Designing a minibinder against a PadR family regulator

The target is a bacterial transcriptional regulator of the PadR family. Its sequence, which may cover only one domain, is: MPKKKTEQGPLTPAVLHILLALSTGERHGYGIMKQVEADSQGKTKMGPGTLYGSMGRMMEAGLIRESDKRVDPGMDDERRIYYELTGAGRAALEAELQRYRGVVAVAEGRTAYGH

The starting binder is a helical protein of 94 residues: MKLKKKINEGFEELFEELIEAMKDFAEGKITPEEFMEELKEKLKNYKEEMLELAEKSNDPEDRERIERRLRLGIDFFQHIKEIVKEENEEEKKQ

Predicted complex (target, then binder):
Amino acid sequence: MPKKKTEQGPLTPAVLHILLALSTGERHGYGIMKQVEADSQGKTKMGPGTLYGSMGRMMEAGLIRESDKRVDPGMDDERRIYYELTGAGRAALEAELQRYRGVVAVAEGRTAYGH
Amino acid sequence: MKLKKKINEGFEELFEELIEAMKDFAEGKITPEEFMEELKEKLKNYKEEMLELAEKSNDPEDRERIERRLRLGIDFFQHIKEIVKEENEEEKKQ
Repeated sequence: MPKKKTEQGPLTPAVLHILLALSTGERHGYGIMKQVEADSQGKTKMGPGTLYGSMGRMMEAGLIRESDKRVDPGMDDERRIYYELTGAGRAALEAELQRYRGVVAVAEGRTAYGH
Repeated sequence: MKLKKKINEGFEELFEELIEAMKDFAEGKITPEEFMEELKEKLKNYKEEMLELAEKSNDPEDRERIERRLRLGIDFFQHIKEIVKEENEEEKKQ
């Protein structure tokens, strides 16, 4: 069955980085943007448009959701929306990481054989 | 299913328009006041469009999808407002 291998191709860079940013817990949109930049050591900057466009598609695909464990609204002047991975989002991230591990292993094994 | 596609396309169109307005602002083609007014108008039109779509459907899933898209749009708008607000406050410290 398909759970042994992803049926779809690789994640886009934006989706991968958003999943990584949320892998350690819920974040609001600005926090996701900053974490994406930090995770790439400044080499990838995700503008708000790309971020929110990607999040919309990811929510439709069931990879992320609005968090039920929000900061107490009484501590903020306005309600903040936090986002978190779903179980499907964690599975998609893990599958993508395994894909990269496989690609690296193949490349490292080919120096002696060519193709 | 056709309605789901329209909801998703409407959201993508909103974001494309907002990104273009941000680009025009950065290039000096519109003033800060014109920029903020354009953002407000585009969000207002988007809200109206999405509410019309919600009235066409009896499916609770479509309504929830619309509400999620509206919240994302509002969150984006608030994100931009905070960036502009922070820049204005830093200029006052000079």

The site on the target includes a helix bearing Pro48, Gly49, Tyr52, Gly53, Met55, Gly56, Met59 and Glu60, whose glycines leave the backbone exposed. Beside it lie Tyr30 and Met33 on another helix, Ile81 in a loop, and Glu66 and Tyr83 on strands. The binder meets this surface with its first and third helices. All structures and changes in binding here are computed, not measured.

Q: The starting design is our first running best. In its third helix, Arg65 forms a salt bridge with target Glu60, and Phe76 rests against Pro48, Gly49 and Tyr52. Which direction does predicted binding move with R65E and F76A?

A: Nowhere; it stays about flat, and the mutant is set aside. Glu65 has no lasting partner, and Ala76 reaches only Tyr52. Apparently neither that salt bridge nor that ring is essential.

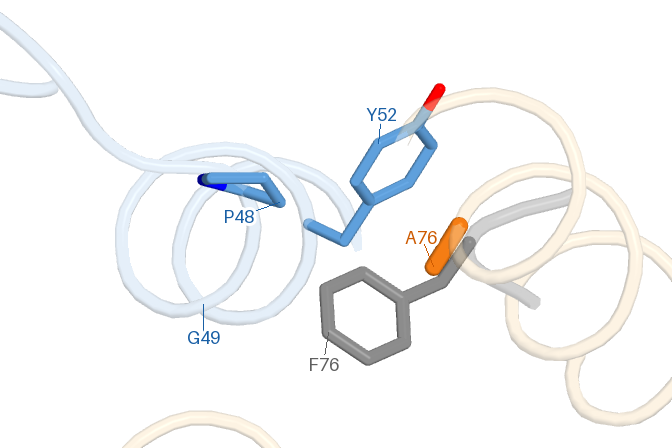
F76A beside target Pro48, Gly49 and Tyr52, with the old side chain gray, the new one orange and target residues blue. In every panel, a dashed line is a polar contact in that particular model; the text counts only contacts that most of the models share.

Q: Binder Leu72 nestles among target Tyr52, Met55, Met59 and Tyr83, while Asp75 hydrogen-bonds to both tyrosines and touches Ile81. Is the L72A, D75F mutant a stronger binder than the running best?

A: No, it is predicted to be far weaker. No reliable bound arrangement emerges. Shrinking a hydrophobic anchor and replacing a hydrogen-bonding group with a ring could each be responsible.

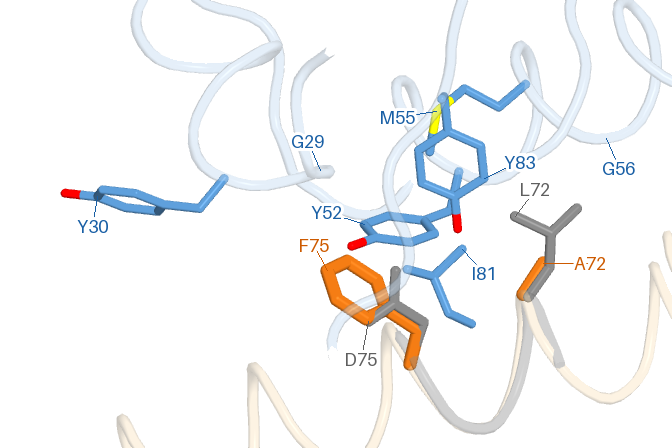
D75F and L72A, laid onto the earlier design's pose, near target Tyr52, Met55, Ile81 and Tyr83.

Q: Binder Glu12 and Arg65 form salt bridges with target Arg57 and Glu60, respectively. Can you predict how E12V with R65W shifts affinity?

A: In neither direction; affinity is likely unchanged, and the running best stays. Val12 lets go of the target, while Trp65 hydrogen-bonds to Glu60. The lost charge pairs may be worth little because water competes for them.

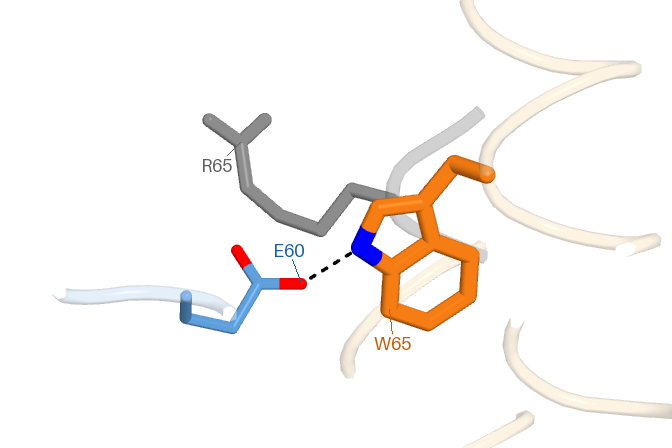
R65W beside target Glu60.

Q: Binder Lys4 pairs with target Glu60, and Asp75, Phe76 and His79 surround target Tyr52, the histidine also touching Tyr30 and Met33. Which direction does binding move with K4N, D75Y, F76W and H79L?

A: Steeply downward, by prediction. The binder cannot be placed with confidence. Larger rings may crowd Tyr52, but we cannot single out one mutation.

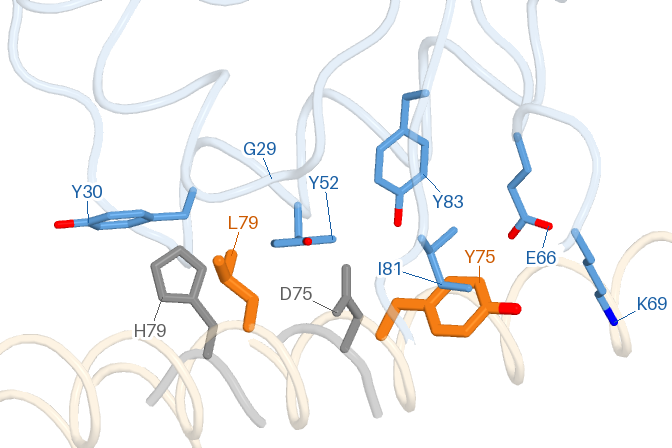
H79L and D75Y near target Tyr30, Tyr52, Ile81 and Tyr83.

Q: Take the binder's salt bridges at Glu12 and Arg65, its hydrogen bonds at Asp75 and its ring contacts at Phe76. Is the E12M, R65K, D75Y, F76M mutant stronger than the running best?

A: No, computed binding is much weaker, with no trustworthy placement. Positions 12, 65 and 76 have tolerated other replacements, so suspicion falls on D75Y, although it is not isolated here.

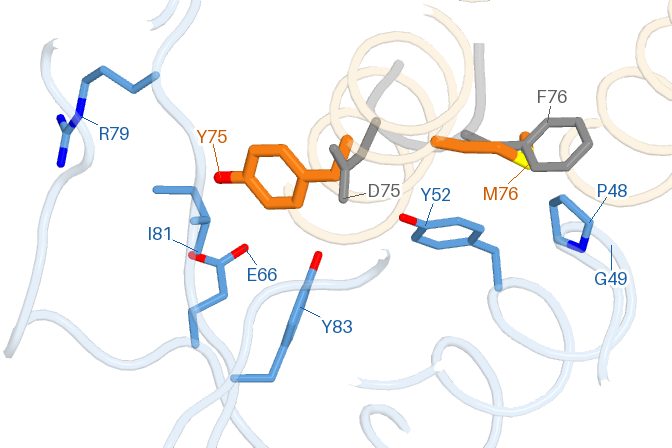
D75Y and F76M near target Pro48, Tyr52, Ile81 and Tyr83.

Q: Binder Phe15 lies over target Gly49, Tyr52 and Gly53; Phe76 and Ile80 touch Pro48; and His79 hydrogen-bonds to Tyr52. How do you expect F15V, F76K, H79Y and I80A to shift affinity?

A: Downward; affinity likely drops. The complex is too uncertain to read contacts from. Trimming hydrophobic side chains and bringing a charge to a nonpolar patch are plausible costs.

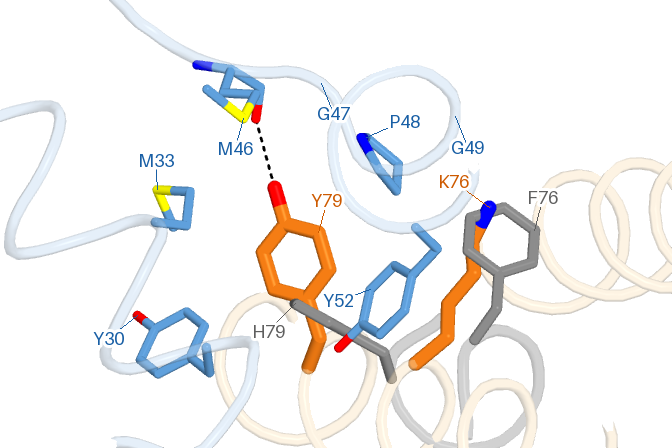
H79Y and F76K near target Tyr30, Met33, Pro48 and Tyr52.

Q: Ile19, in the binder's first helix, touches target Gly49. Which direction does binding move with I19L?

A: Nowhere; predicted binding stays about level, and the starting design remains the running best. Leucine also touches Gly49, so these similarly sized hydrophobic residues seem interchangeable here.

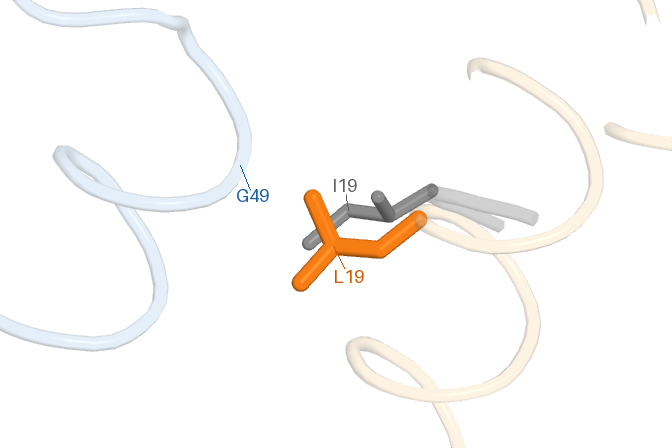
I19L beside target Gly49.

Q: Phe11, in the same binder helix, leans on target Gly56. Is the F11Y mutant a stronger binder than the running best?

A: Yes, it is predicted to be stronger, and F11Y is carried forward. Tyr11 touches Gly53 as well as Gly56 and hydrogen-bonds to the backbone of target Tyr52. The added hydroxyl probably profits from the accessible backbone of this glycine-rich helix.

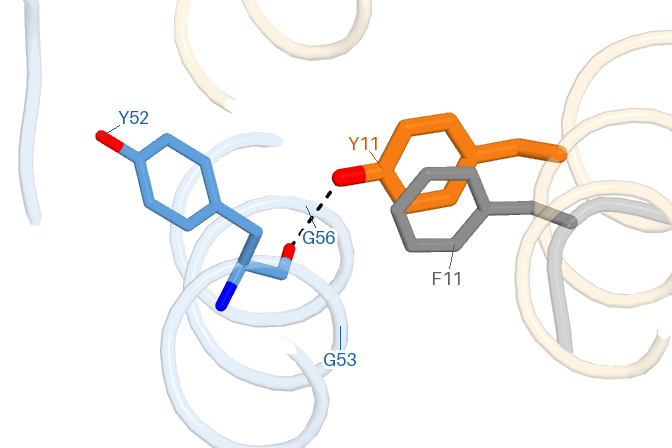
F11Y with target Tyr52, Gly53 and Gly56.

Q: Leu70, in the binder's third helix, has no persistent contact with the target. In which direction does L70I shift affinity?

A: Neither direction; affinity is likely unchanged, and Leu70 stays. Isoleucine does not engage the target either, which probably explains the indifference.

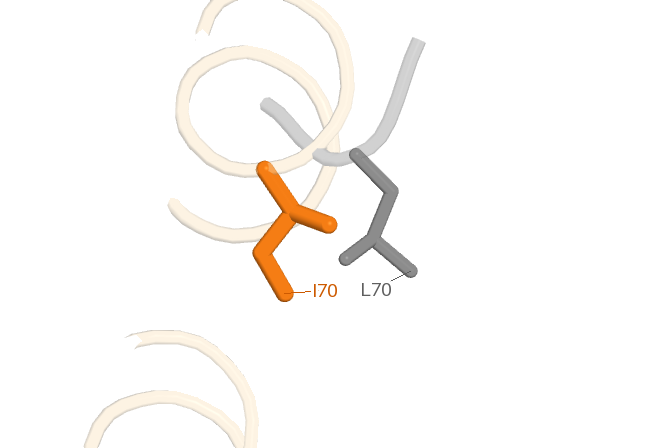
L70I, with no target residue close enough to draw.

Q: Binder Tyr11 now bonds to the target backbone at Tyr52 and covers Gly53 and Gly56. Which direction does binding move with Y11L?

A: Downward in the prediction, so tyrosine stays. Leu11 makes no steady contact, and the salt bridges from binder Lys4 and Glu12 also disappear. Leucine lacks the hydroxyl and probably the reach that this position needs.

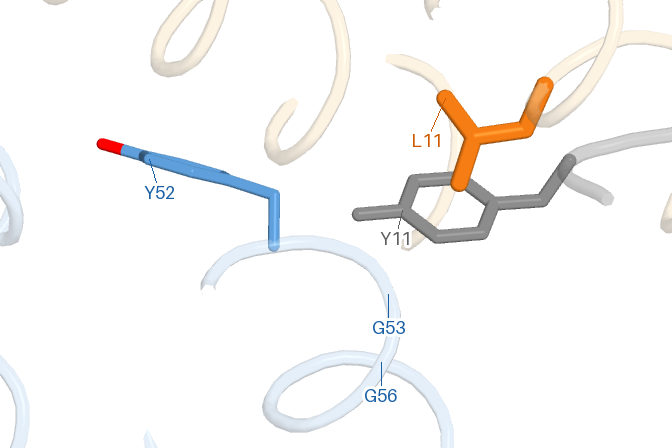
Y11L with target Tyr52, Gly53 and Gly56.

Q: Binder Glu12 pairs with target Arg57, Phe15 touches Tyr52, and Leu72 and Asp75 both engage Tyr52 and Tyr83. Is the E12P, F15A, L72N, D75Q mutant stronger than the running best?

A: No, its modelled binding is weaker. The binder shifts: Asn72 hydrogen-bonds to target Tyr83, and Gln75 to the backbone of target Arg79 and Ile81, while binder Tyr11 loses its hydrogen bond. The new bonds apparently cannot repay the lost packing, and proline may also disturb the first helix.

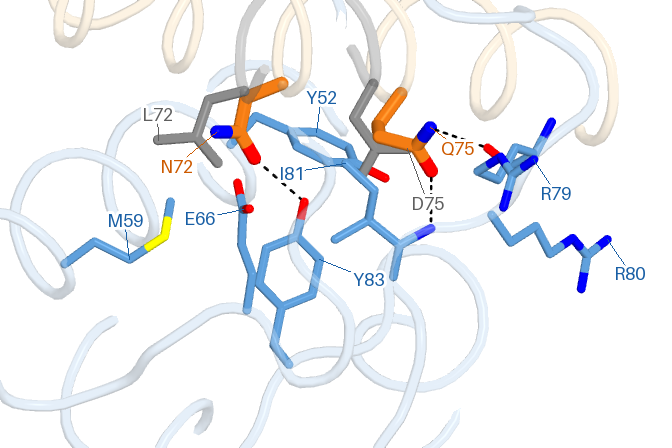
D75Q and L72N near target Tyr52, Met59, Arg79, Ile81 and Tyr83.

Q: Binder Asp75 sits against target Ile81 and hydrogen-bonds to Tyr52 and Tyr83. Can you predict how D75F alone shifts affinity?

A: Downward; affinity likely drops sharply, and no dependable complex emerges. This time a single mutation is responsible. Phenylalanine cannot make those hydrogen bonds and is probably too bulky for the space, which would also fit the earlier mutants with a ring here.

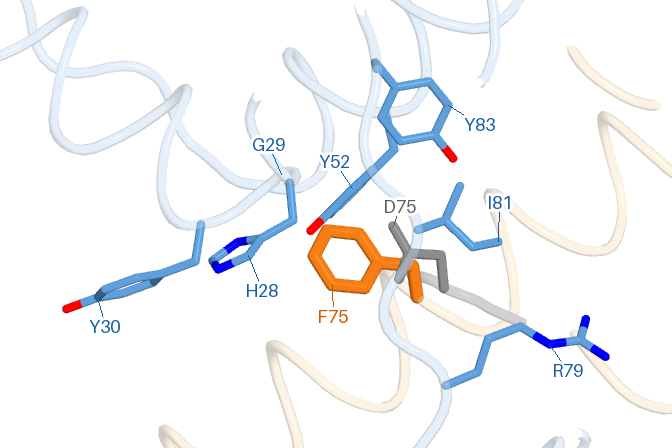
D75F near target Tyr30, Tyr52, Ile81 and Tyr83.

Q: Binder Phe15 touches target Tyr52, while His79 hydrogen-bonds to it and contacts Gly29, Tyr30 and Met33. Which direction does binding move with F15L and H79T?

A: Upward, by a large predicted margin, and both mutations join the running best. Leu15 still touches Tyr52; Thr79 retains the hydrogen bond and the Tyr30 contact. Binder Glu82 and Ile83 now reach Tyr30 too, while some contacts at Gly56 and Glu60 fade. Smaller side chains may let the binder settle toward Tyr30, though we cannot divide the credit between them.

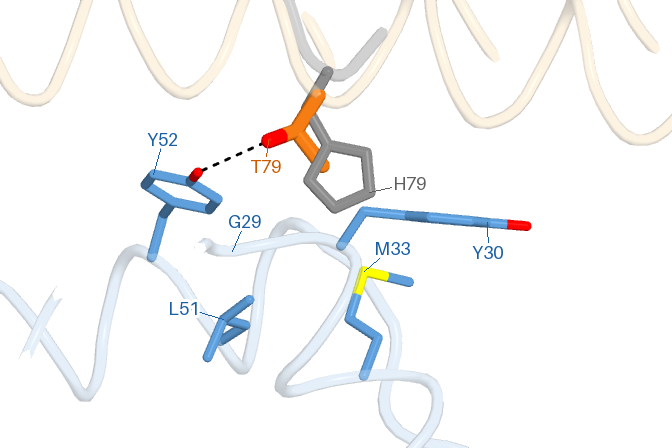
H79T near target Gly29, Tyr30, Met33 and Tyr52.

Q: Binder Arg69 now touches target Gly56 and pairs with Glu60, Asp75 still bonds to Tyr52 and Tyr83, and Pro32 and Glu91 have no stable target contact. Is the P32E, R69Y, D75S, E91Q mutant stronger than the running best?

A: Yes, it is computed to be stronger, and all four mutations are kept. Tyr69 hydrogen-bonds to Glu60. Ser75 keeps the bonds to both tyrosines and adds one from its own backbone to Tyr52. Binder Gln78 and Thr79 gain bonds to the target backbone at Arg79 and Tyr30, respectively. Serine may allow a closer approach while remaining polar, but the other mutations could contribute too.

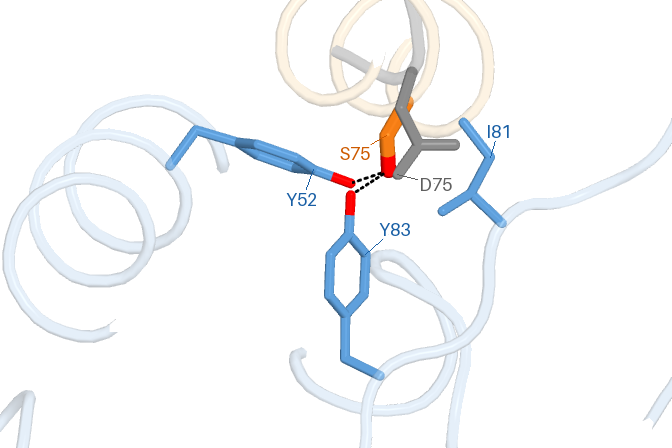
D75S with target Tyr52, Ile81 and Tyr83.

Q: Binder Tyr11 bonds to the backbone of target Tyr52, and Glu82 touches Tyr30 and forms a salt bridge with Arg80. In which direction do Y11V and E82W shift affinity?

A: Downward; affinity likely falls a long way. Val11 loses contact, Trp82 lies against Tyr30 and Arg80 without the charge pairing, and binder Ser75 loses its bond to target Tyr83. The Y11L result suggests that removing tyrosine explains at least part of the drop.

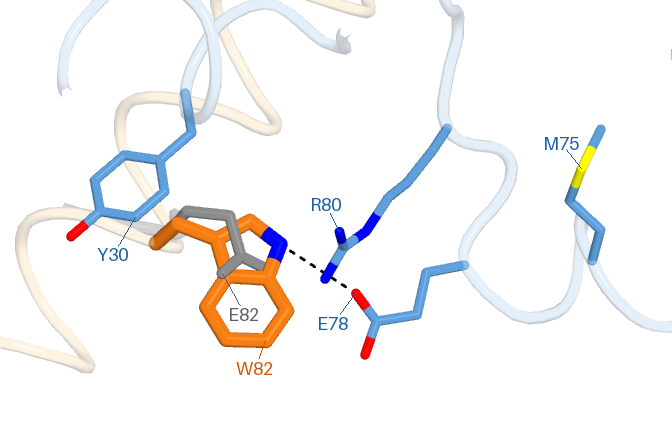
E82W near target Tyr30, Glu78 and Arg80.

Q: Binder Gln78 hydrogen-bonds to the backbone of Arg79 in a target loop. Which direction does binding move with Q78I?

A: Nowhere; the prediction is about flat, and Gln78 stays. Ile78 instead rests against target Asp77, Glu78 and Arg80, so new packing may offset the lost hydrogen bonding.

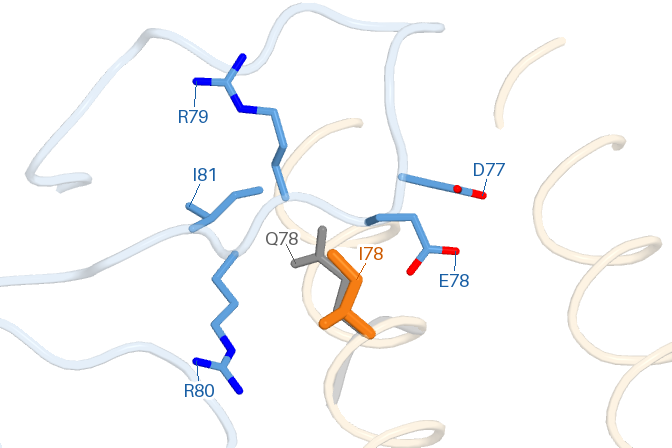
Q78I beside target Asp77, Glu78, Arg79 and Arg80.

Q: Ala54, in the binder's second helix, has no regular target contact, while Glu82 meets target Tyr30 and Arg80. Is the A54L, E82D mutant stronger than the running best?

A: No, it is predicted to be roughly equivalent, and neither mutation is kept. Leu54 stays out of the interface, and Asp82 preserves both the Tyr30 contact and the Arg80 salt bridge. The shorter acid appears to do the same job.

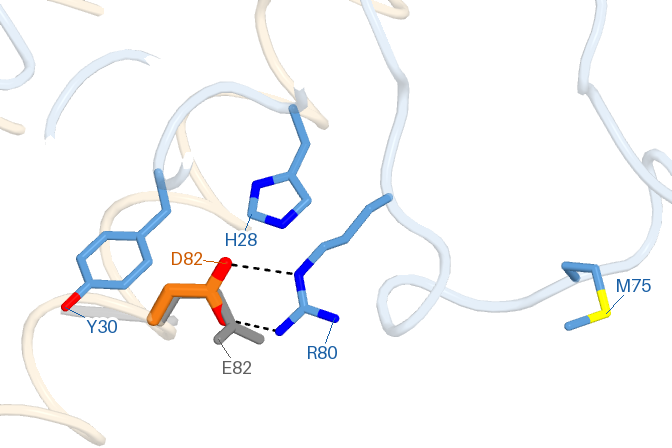
E82D near target Tyr30 and Arg80.

The overall best design carries F11Y, F15L, P32E, R69Y, D75S, H79T and E91Q. It is predicted to bind far better than the start, with a confidently modelled interface. Its sequence is: MKLKKKINEGYEELLEELIEAMKDFAEGKITEEEFMEELKEKLKNYKEEMLELAEKSNDPEDRERIERYLRLGISFFQTIKEIVKEENEEQKKQ

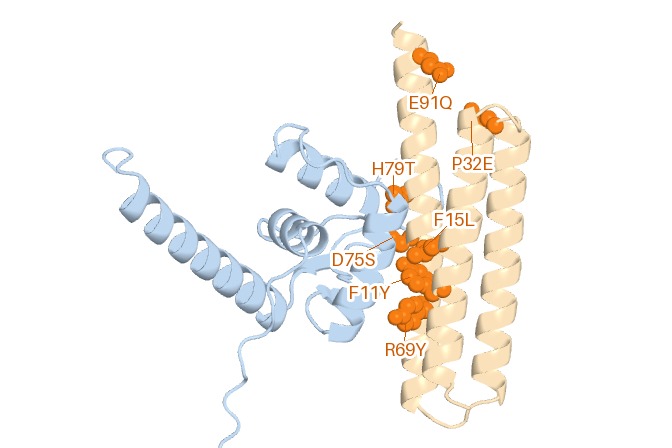
The whole final complex, with the target pale blue, the binder pale orange and the side chains that differ from the start as orange spheres.

So what does this target want? The predictions favor a binder gathered closely around target Tyr52. On the first helix, they favor tyrosine at position 11, whose hydroxyl reaches the target backbone, with leucine sufficient at 15. On the third, they favor a small hydrogen-bonding residue at 75, serine or aspartate, to meet target Tyr52 and Tyr83. The best design also keeps hydrophobic Leu72 against target Met55 and Met59 and places compact, polar Thr79 by Tyr30 and Tyr52, though neither position is tested alone. Farther along, binder Ile83 covers Tyr30, Met33 and Pro48, and either acid at 82 pairs with target Arg80.

The predictions leave latitude at binder positions 12, 65 and 78, and tolerate alanine at 76. They argue against an aromatic ring at 75 and against leucine or valine at 11, and, less certainly, against shrinking Leu72 or making it polar.